A tryptophan on a loop between helices marks one end of the binding site on the ESAT-6-like protein of Mycolicibacterium duvalii. From there, a hydrophobic strip edged with charged residues runs along the helices. An 81-residue minibinder lays two helices against it.

Target: MSTPAMPPPTGSTALTTDLELMVAIAGKTDARNEELRAMLGSFITAMSSVPASVWGGVAAARFREVVERWNGESVRLHAALARIAETIRDNERILREVAETHSQRIGSVAAAL

Starting binder: GGAIGELKGEAMKLVKELVKDFKEAPRIVEDFLEEMEEKEDDDDKKKKKKERKELKALIPFMEEAAKKLMEKLIDWAADII

Predicted complex (target, then binder):
Amino acid sequence: MSTPAMPPPTGSTALTTDLELMVAIAGKTDARNEELRAMLGSFITAMSSVPASVWGGVAAARFREVVERWNGESVRLHAALARIAETIRDNERILREVAETHSQRIGSVAAAL
Amino acid sequence: GGAIGELKGEAMKLVKELVKDFKEAPRIVEDFLEEMEEKEDDDDKKKKKKERKELKALIPFMEEAAKKLMEKLIDWAADII
């Protein structure tokens, strides 16, 4: 009996691939967040540069309300995306530490045998 | 799991609010331009010609920004999911 039964890929190999994917997703989230932040910031800056003398009073007030809502929504969106990336990284760190601890205990038991 | 799903839901809600506000802003500019034309005399038209041109140019800029935001949202969902 010498044919090695291939166990299903579990433990360190499958987990390592999942952890690498988590890091990649967090990085993509940050990159997309910066792209959105730059685009929204440029737009808000351009809209804020329109002189008040160009607008009538009521229209100027309505326009400023929309720009302020947009600015607040943009800040909250940036924060939400940053929290997603941070949460993914935190989860990856925890899973990595647990896996390393588990692997160390298996290695210690094997060495003692 | 759940926490990331809740954060994704909040992000999607914020993008929808941004898109809604993008649509509102061009309408405000259009309404103002119509108001200027209704209350026109020759002196007002000359004085505000430059300003009217600048405001009118904002409409396609706002529409392009909304289009780019929607494209980034689609890319973001594809990358995160």

All structures and effects here come from a structure prediction model, with nothing measured in the laboratory. Each design modifies the template, the best binder so far, and its swaps carry forward only where stated.

## Design 1: Position 14

Binder Leu14, in the first helix, rests against target Arg76 and Leu77. When you put Leu14→Arg into the binder, predicted affinity falls. The arginine loses that packing and sits near target Arg76, so repulsion probably compounds the loss.

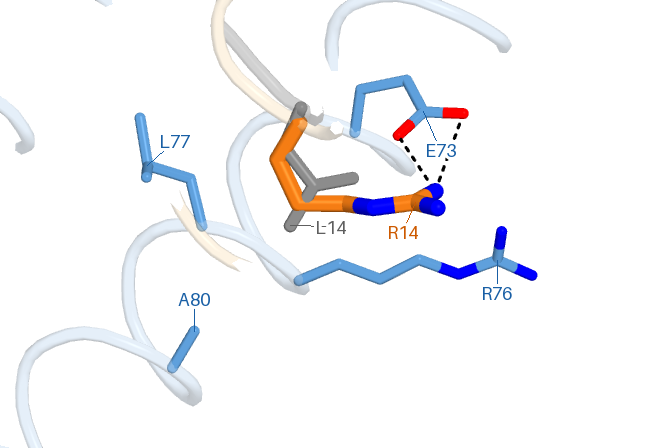
Leu14→Arg near target Arg76 and Leu77, with the old side chain gray, the new orange and target residues blue. Throughout, dashed lines are the polar contacts of just the one model drawn; the discussion ignores those that don't recur across predictions.

## Design 2: Position 4

Near the binder's amino terminus, Ile4 contacts target Thr87. Ile4→Asp is expected to leave the complex about as stable. Aspartate only grazes that threonine, suggesting that this peripheral contact contributes little.

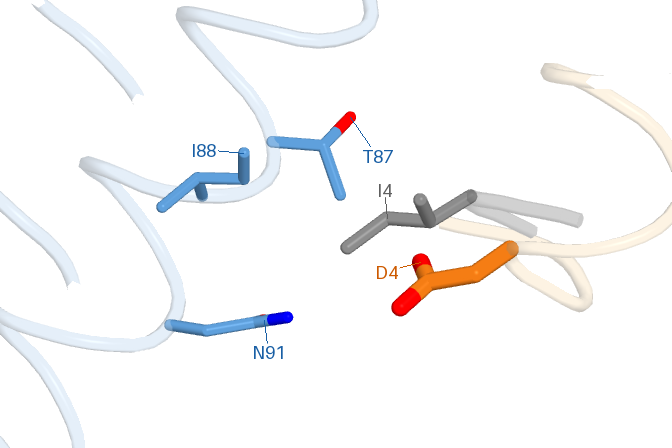
Ile4→Asp beside target Thr87, Ile88 and Asn91.

## Design 3: Positions 17, 22 and 72

Binder Glu17 pairs with target Arg76, Phe22 touches target Leu40, Phe43 and Trp70, and second-helix Lys72 pairs with target Glu35. For Glu17→Ala/Phe22→Met/Lys72→Ile, the model expects binding to hold.

Both salt bridges disappear, and methionine keeps only target Trp70. Isoleucine lies against target Glu35 and Leu36, perhaps offsetting the losses.

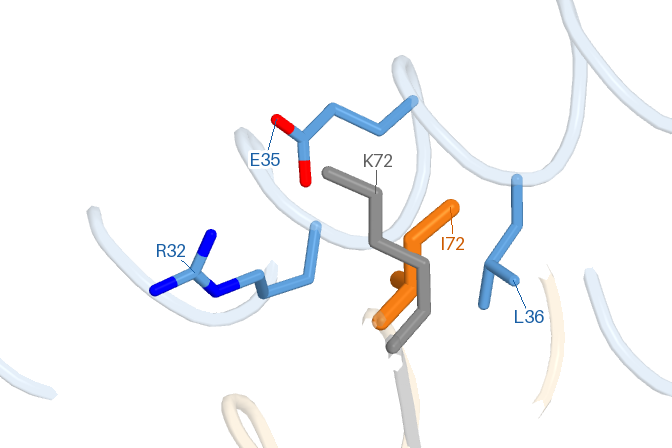
Lys72→Ile beside target Arg32, Glu35 and Leu36.

## Design 4: Position 51

Binder Glu51, in the second helix, touches target Val54. Next to the template, the Glu51→Val variant is predicted to bind worse. The model cannot place it reliably, so contacts offer no explanation, though valine's low helix propensity may matter.

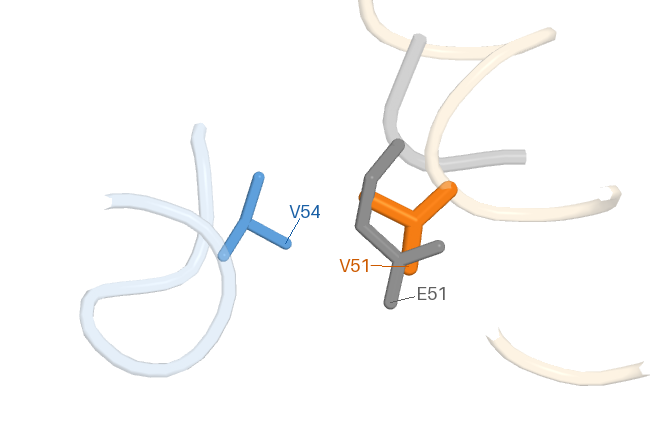
Glu51→Val with target Val54.

## Design 5: Positions 17, 22 and 29

Along the binder's first helix, Glu17 pairs with target Arg76, Phe22 meets the hydrophobic strip, and Val29 touches target Trp55. With Glu17→Val/Phe22→Tyr/Val29→Phe in place, the binder is predicted to fall far short of the template. No dependable pose emerges. The larger aromatics may crowd the interface, but no swap can be singled out.

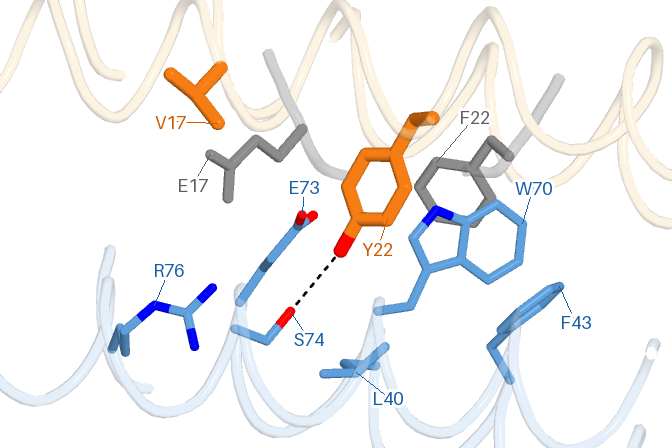
Phe22→Tyr and Glu17→Val with target Phe43, Trp70 and Arg76.

## Design 6: Position 8

Binder Lys8 only brushes target Ile84. When you put Lys8→Ala into the binder, predicted affinity holds. Alanine makes equally scant contact, so the long side chain appears dispensable.

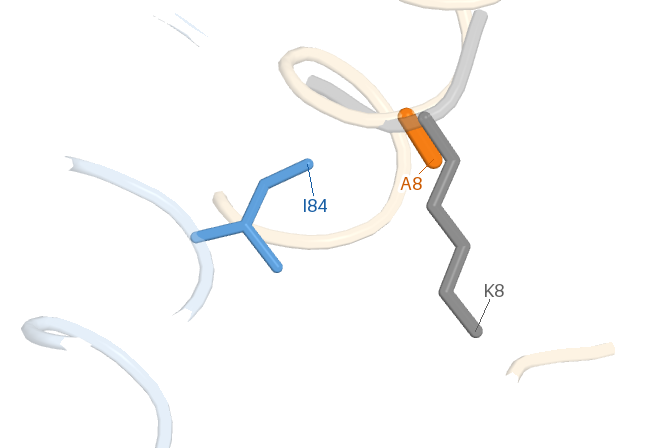
Lys8→Ala beside target Ile84.

## Design 7: Positions 21, 22 and 72

Binder Asp21 pairs with target Arg69 but lies near target Glu73, a like charge. Binder Phe22 meets the strip, and Lys72 pairs with target Glu35. Asp21→Ala/Phe22→Met/Lys72→Ile is expected to leave binding essentially unchanged.

Alanine and methionine touch target Trp70, while isoleucine meets target Arg32, Glu35 and Leu36. New packing and reduced repulsion may balance the lost salt bridges.

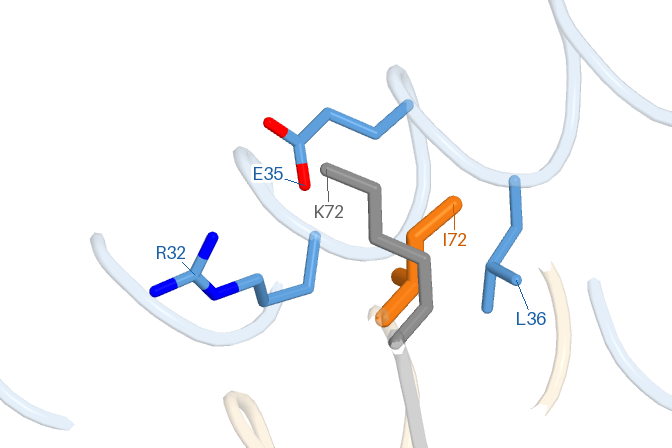
Lys72→Ile with target Arg32, Glu35 and Leu36.

## Design 8: Positions 25, 47 and 58

Binder Ala25 grazes target Val66, Lys47 has no consistent partner, and Leu58 contacts target Met47 and Val50. For Ala25→Gly/Lys47→Glu/Leu58→Met, the model expects binding to rise, and this becomes the template.

Methionine keeps both contacts and also reaches target Phe63. Its longer, flexible chain is a plausible cause, since the other two residues hardly engage the target, but it is not tested alone.

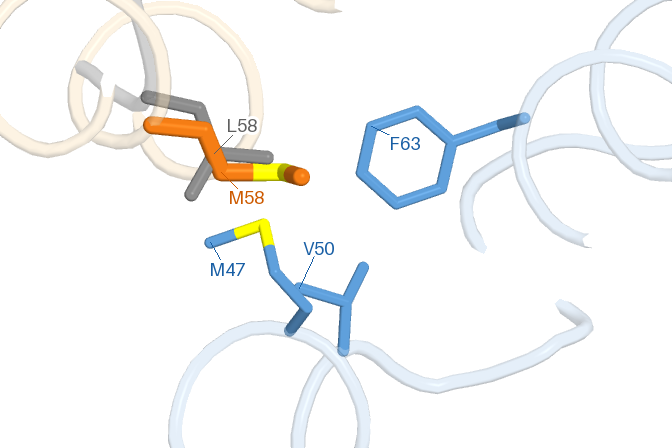
Leu58→Met among target Met47, Val50 and Phe63.

## Design 9: Position 17

Binder Glu17 forms a salt bridge with target Arg76, close to target Glu73. Next to the template, the Glu17→Arg variant binds worse in the model. Arginine lies against the target's glutamate but also near its Arg76, apparently trading attraction for repulsion.

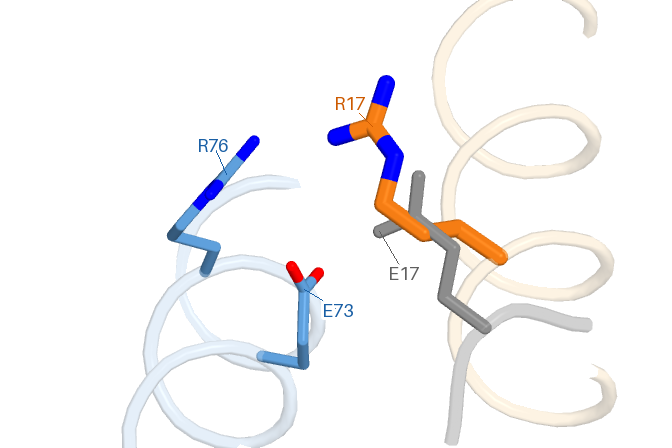
Glu17→Arg beside target Glu73 and Arg76.

## Design 10: Positions 3, 51 and 59

Binder Ala3 and Ile59 make no lasting target contact, while Glu51 touches target Val54. With Ala3→Leu/Glu51→Arg/Ile59→Leu in place, the binder is predicted to underperform the template.

Binder Leu3 reaches target Thr87, and Arg51 meets target Ser53 and Val54. However, binder Leu18 loses target Trp70, and Val29 loses target Phe63. Gains at the edges may not repay losses in the center.

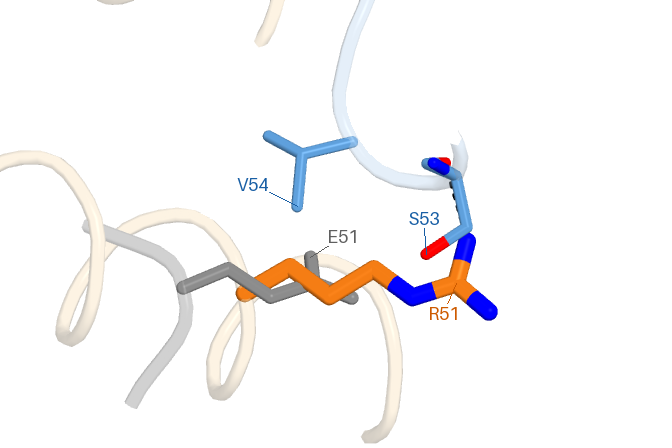
Glu51→Arg beside target Ser53 and Val54.

## Design 11: Positions 21, 24 and 69

Binder Asp21 and Glu24 both pair with target Arg69, while binder Leu69 touches target Met39. When you put Asp21→Val/Glu24→Ile/Leu69→Val into the binder, predicted affinity falls sharply.

Binder Val21 still touches the arginine, Ile24 disengages, and Val69 shifts to target Leu40. Design 7 tolerates losing Asp21, so removing both acids may be the problem, although the smaller residue at binder position 69 could contribute.

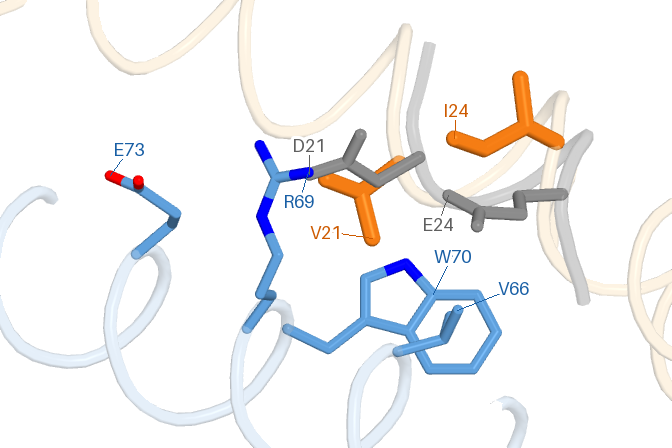
Asp21→Val and Glu24→Ile near target Val66, Arg69 and Trp70.

## Design 12: Positions 18, 61 and 76

Binder Leu18 contacts target Trp70 and Glu73; Phe61 covers target Phe43, Ala46 and Met47; and Trp76 meets target Arg32 and Leu81. Leu18→Arg/Phe61→Asn/Trp76→Met is expected to weaken the complex greatly. The model finds no convincing arrangement, plausibly because charged and polar groups are costly to bury against the strip.

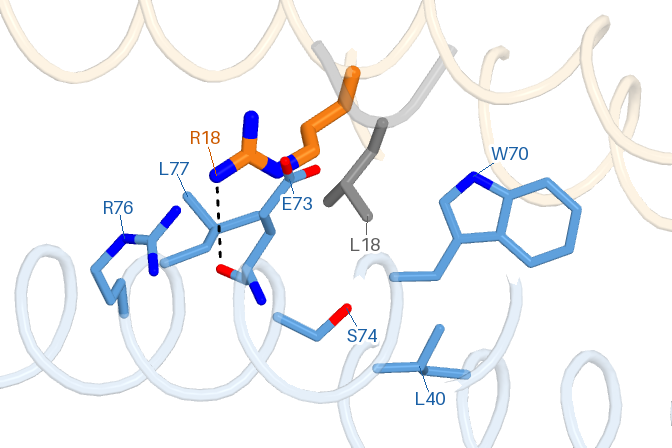
Leu18→Arg with target Trp70, Glu73 and Leu77.

## Design 13: Positions 51, 72 and 80

Along the binder's second helix, Glu51 touches target Val54, Lys72 pairs with target Glu35, and Ile80 meets target Ile25. For Glu51→Arg/Lys72→Ile/Ile80→Val, the model expects binding to rise, and all three swaps join the template.

Arginine hydrogen-bonds to the backbone of target Val54, isoleucine spans target Glu35, Leu36 and Met39, and valine retains target Ile25. Binder Glu10 also gains a salt bridge with target Arg83. The first two swaps appear earlier in designs that bring no gain, so the benefit may depend on the combination.

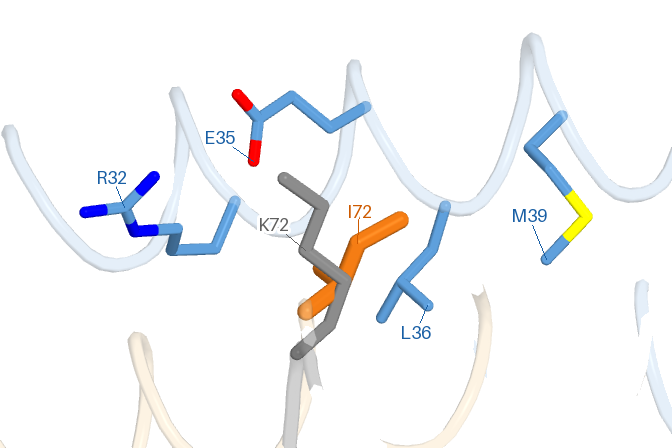
Lys72→Ile beside target Glu35, Leu36 and Met39.

## Design 14: Position 69

Binder Leu69 rests on target Met39. Next to the template, the Leu69→Tyr variant is predicted to bind far worse. Tyrosine touches target Leu36, Met39 and Leu40, so lost contact is not the explanation. Its bulky ring and polar hydroxyl may fit this hydrophobic space poorly.

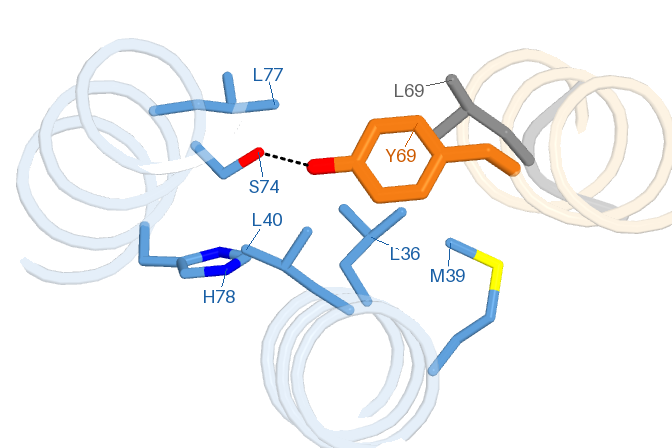
Leu69→Tyr among target Leu36, Met39 and Leu40.

## Design 15: Positions 14, 17 and 62

Binder Leu14 touches target Arg76 and Leu77, Glu17 pairs with that arginine, and Met62 contacts target Phe43, Met47 and Phe63. With Leu14→Ile/Glu17→Asp/Met62→Pro in place, the binder is expected to underperform the template.

Isoleucine adds target Glu73, but the shorter aspartate loses the salt bridge, and proline keeps only target Phe43. Lacking a backbone amide hydrogen, proline may also distort the second helix.

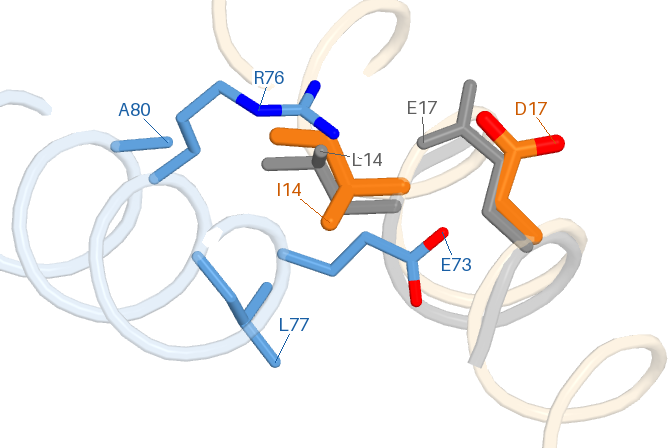
Leu14→Ile and Glu17→Asp near target Glu73, Arg76 and Leu77.

## Design 16: Position 14

The template still has Leu14 against target Arg76 and Leu77. When you put Leu14→Ile alone into the binder, predicted affinity rises, and the swap is kept.

Isoleucine retains both partners and adds target Glu73, suggesting that its branching fits better. The preceding loss therefore probably comes from one or both of its companion swaps.

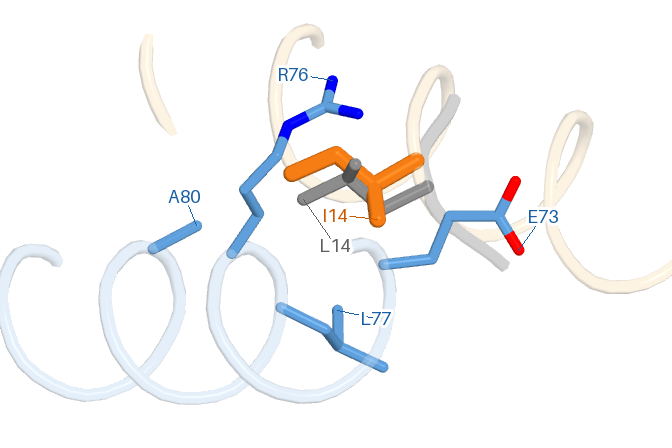
Leu14→Ile beside target Glu73, Arg76 and Leu77.

## Design 17: Positions 10, 24 and 79

Binder Glu10, Glu24 and Asp79 pair with target Arg83, Arg69 and Arg32, respectively. Glu10→Asp/Glu24→Asp/Asp79→Asn is expected to weaken the complex severely.

All of these salt bridges vanish, although asparagine hydrogen-bonds to target Lys28. Even conservative swaps can evidently remove the reach or charge that an ion pair needs.

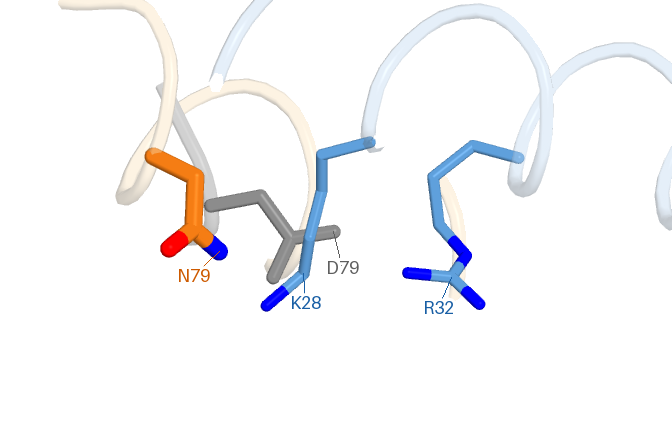
Asp79→Asn beside target Lys28 and Arg32.

## Design 18: Positions 7, 10 and 55

Binder Leu7 touches target Arg83 and Ile84, Glu10 pairs with that arginine, and Leu55 contacts target Val54 and Trp55. For Leu7→Lys/Glu10→Leu/Leu55→Arg, the model expects binding to fall steeply.

Lysine preserves the contacts and adds target Thr87, but binder Leu10 and Arg55 disengage. Losing both a salt bridge and packing at the loop probably accounts for much of the drop.

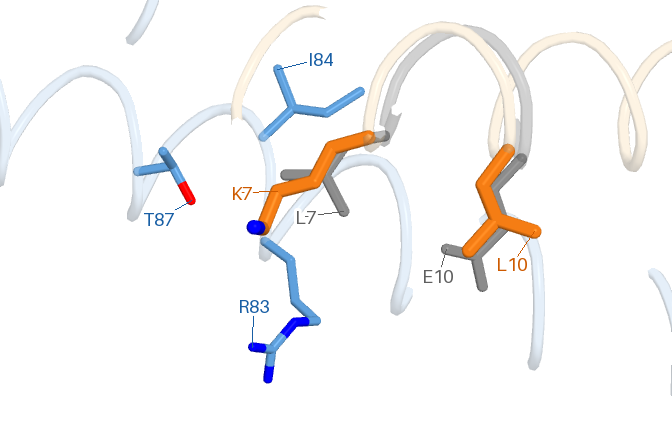
Leu7→Lys and Glu10→Leu near target Arg83, Ile84 and Thr87.

## Design 19: Position 32

Binder Phe32 lies against target Trp55 and Ala59. With Phe32→Tyr in place, the binder is predicted to outperform the template, and the swap is kept.

The ring retains its partners, and tyrosine adds packing and a backbone hydrogen bond at target Gly56. Loops often leave backbone groups unpaired, which likely suits the added hydroxyl.

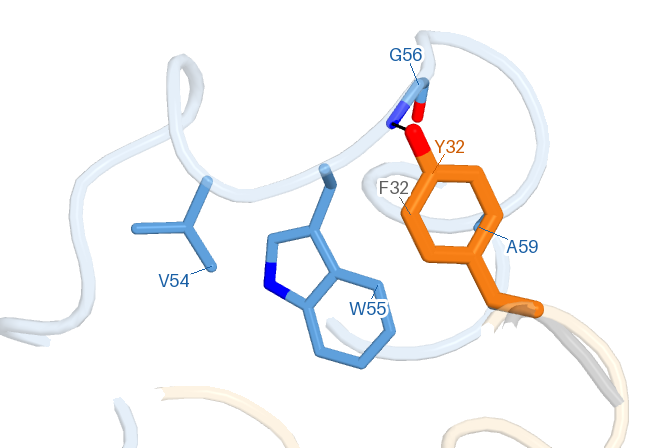
Phe32→Tyr beside target Trp55, Gly56 and Ala59.

## What the target wants

Design 19 is the best overall, with predicted binding far better than the starting binder's. It carries Leu14→Ile/Ala25→Gly/Phe32→Tyr/Lys47→Glu/Glu51→Arg/Leu58→Met/Lys72→Ile/Ile80→Val.

Final binder: GGAIGELKGEAMKIVKELVKDFKEGPRIVEDYLEEMEEKEDDDDKKEKKKRRKELKAMIPFMEEAAKKLMEILIDWAADVI

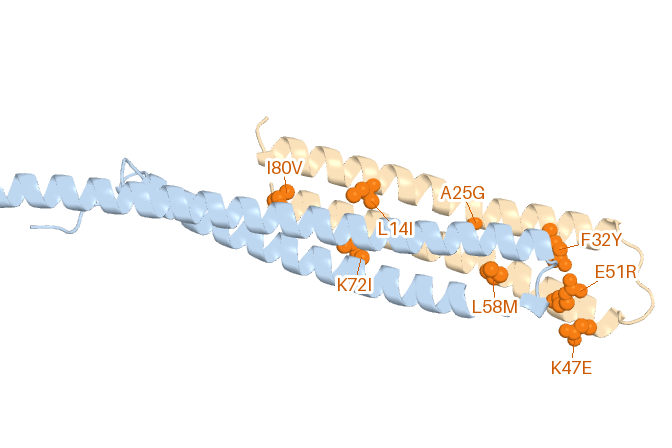
The final complex, with the target pale blue, the binder pale orange and side chains that differ from the start as orange spheres.

The predictions favor a hydrophobic center, with binder Phe22, Met58, Phe61 and Met62 covering the patch around target Phe43, Phe63 and Trp70. Binder Leu18, Ile72 and Trp76 extend this face, while Val29 and Leu55 meet target Trp55. The individually supported gains are isoleucine at binder position 14 and tyrosine at 32, where a hydroxyl can reach the target's loop backbone.

Along the rim, the predictions favor acids that reach the target's arginines, as at binder positions 10, 17, 21, 24 and 79. Some salt bridges can be exchanged for packing, and binder positions 4 and 8 appear tolerant.

They disfavor positive charge facing target Arg76, valine at binder position 51 and tyrosine at binder position 69. Combined swaps also argue, less directly, against polar residues on the hydrophobic face, proline within a helix, and shortening or neutralizing several rim acids at once.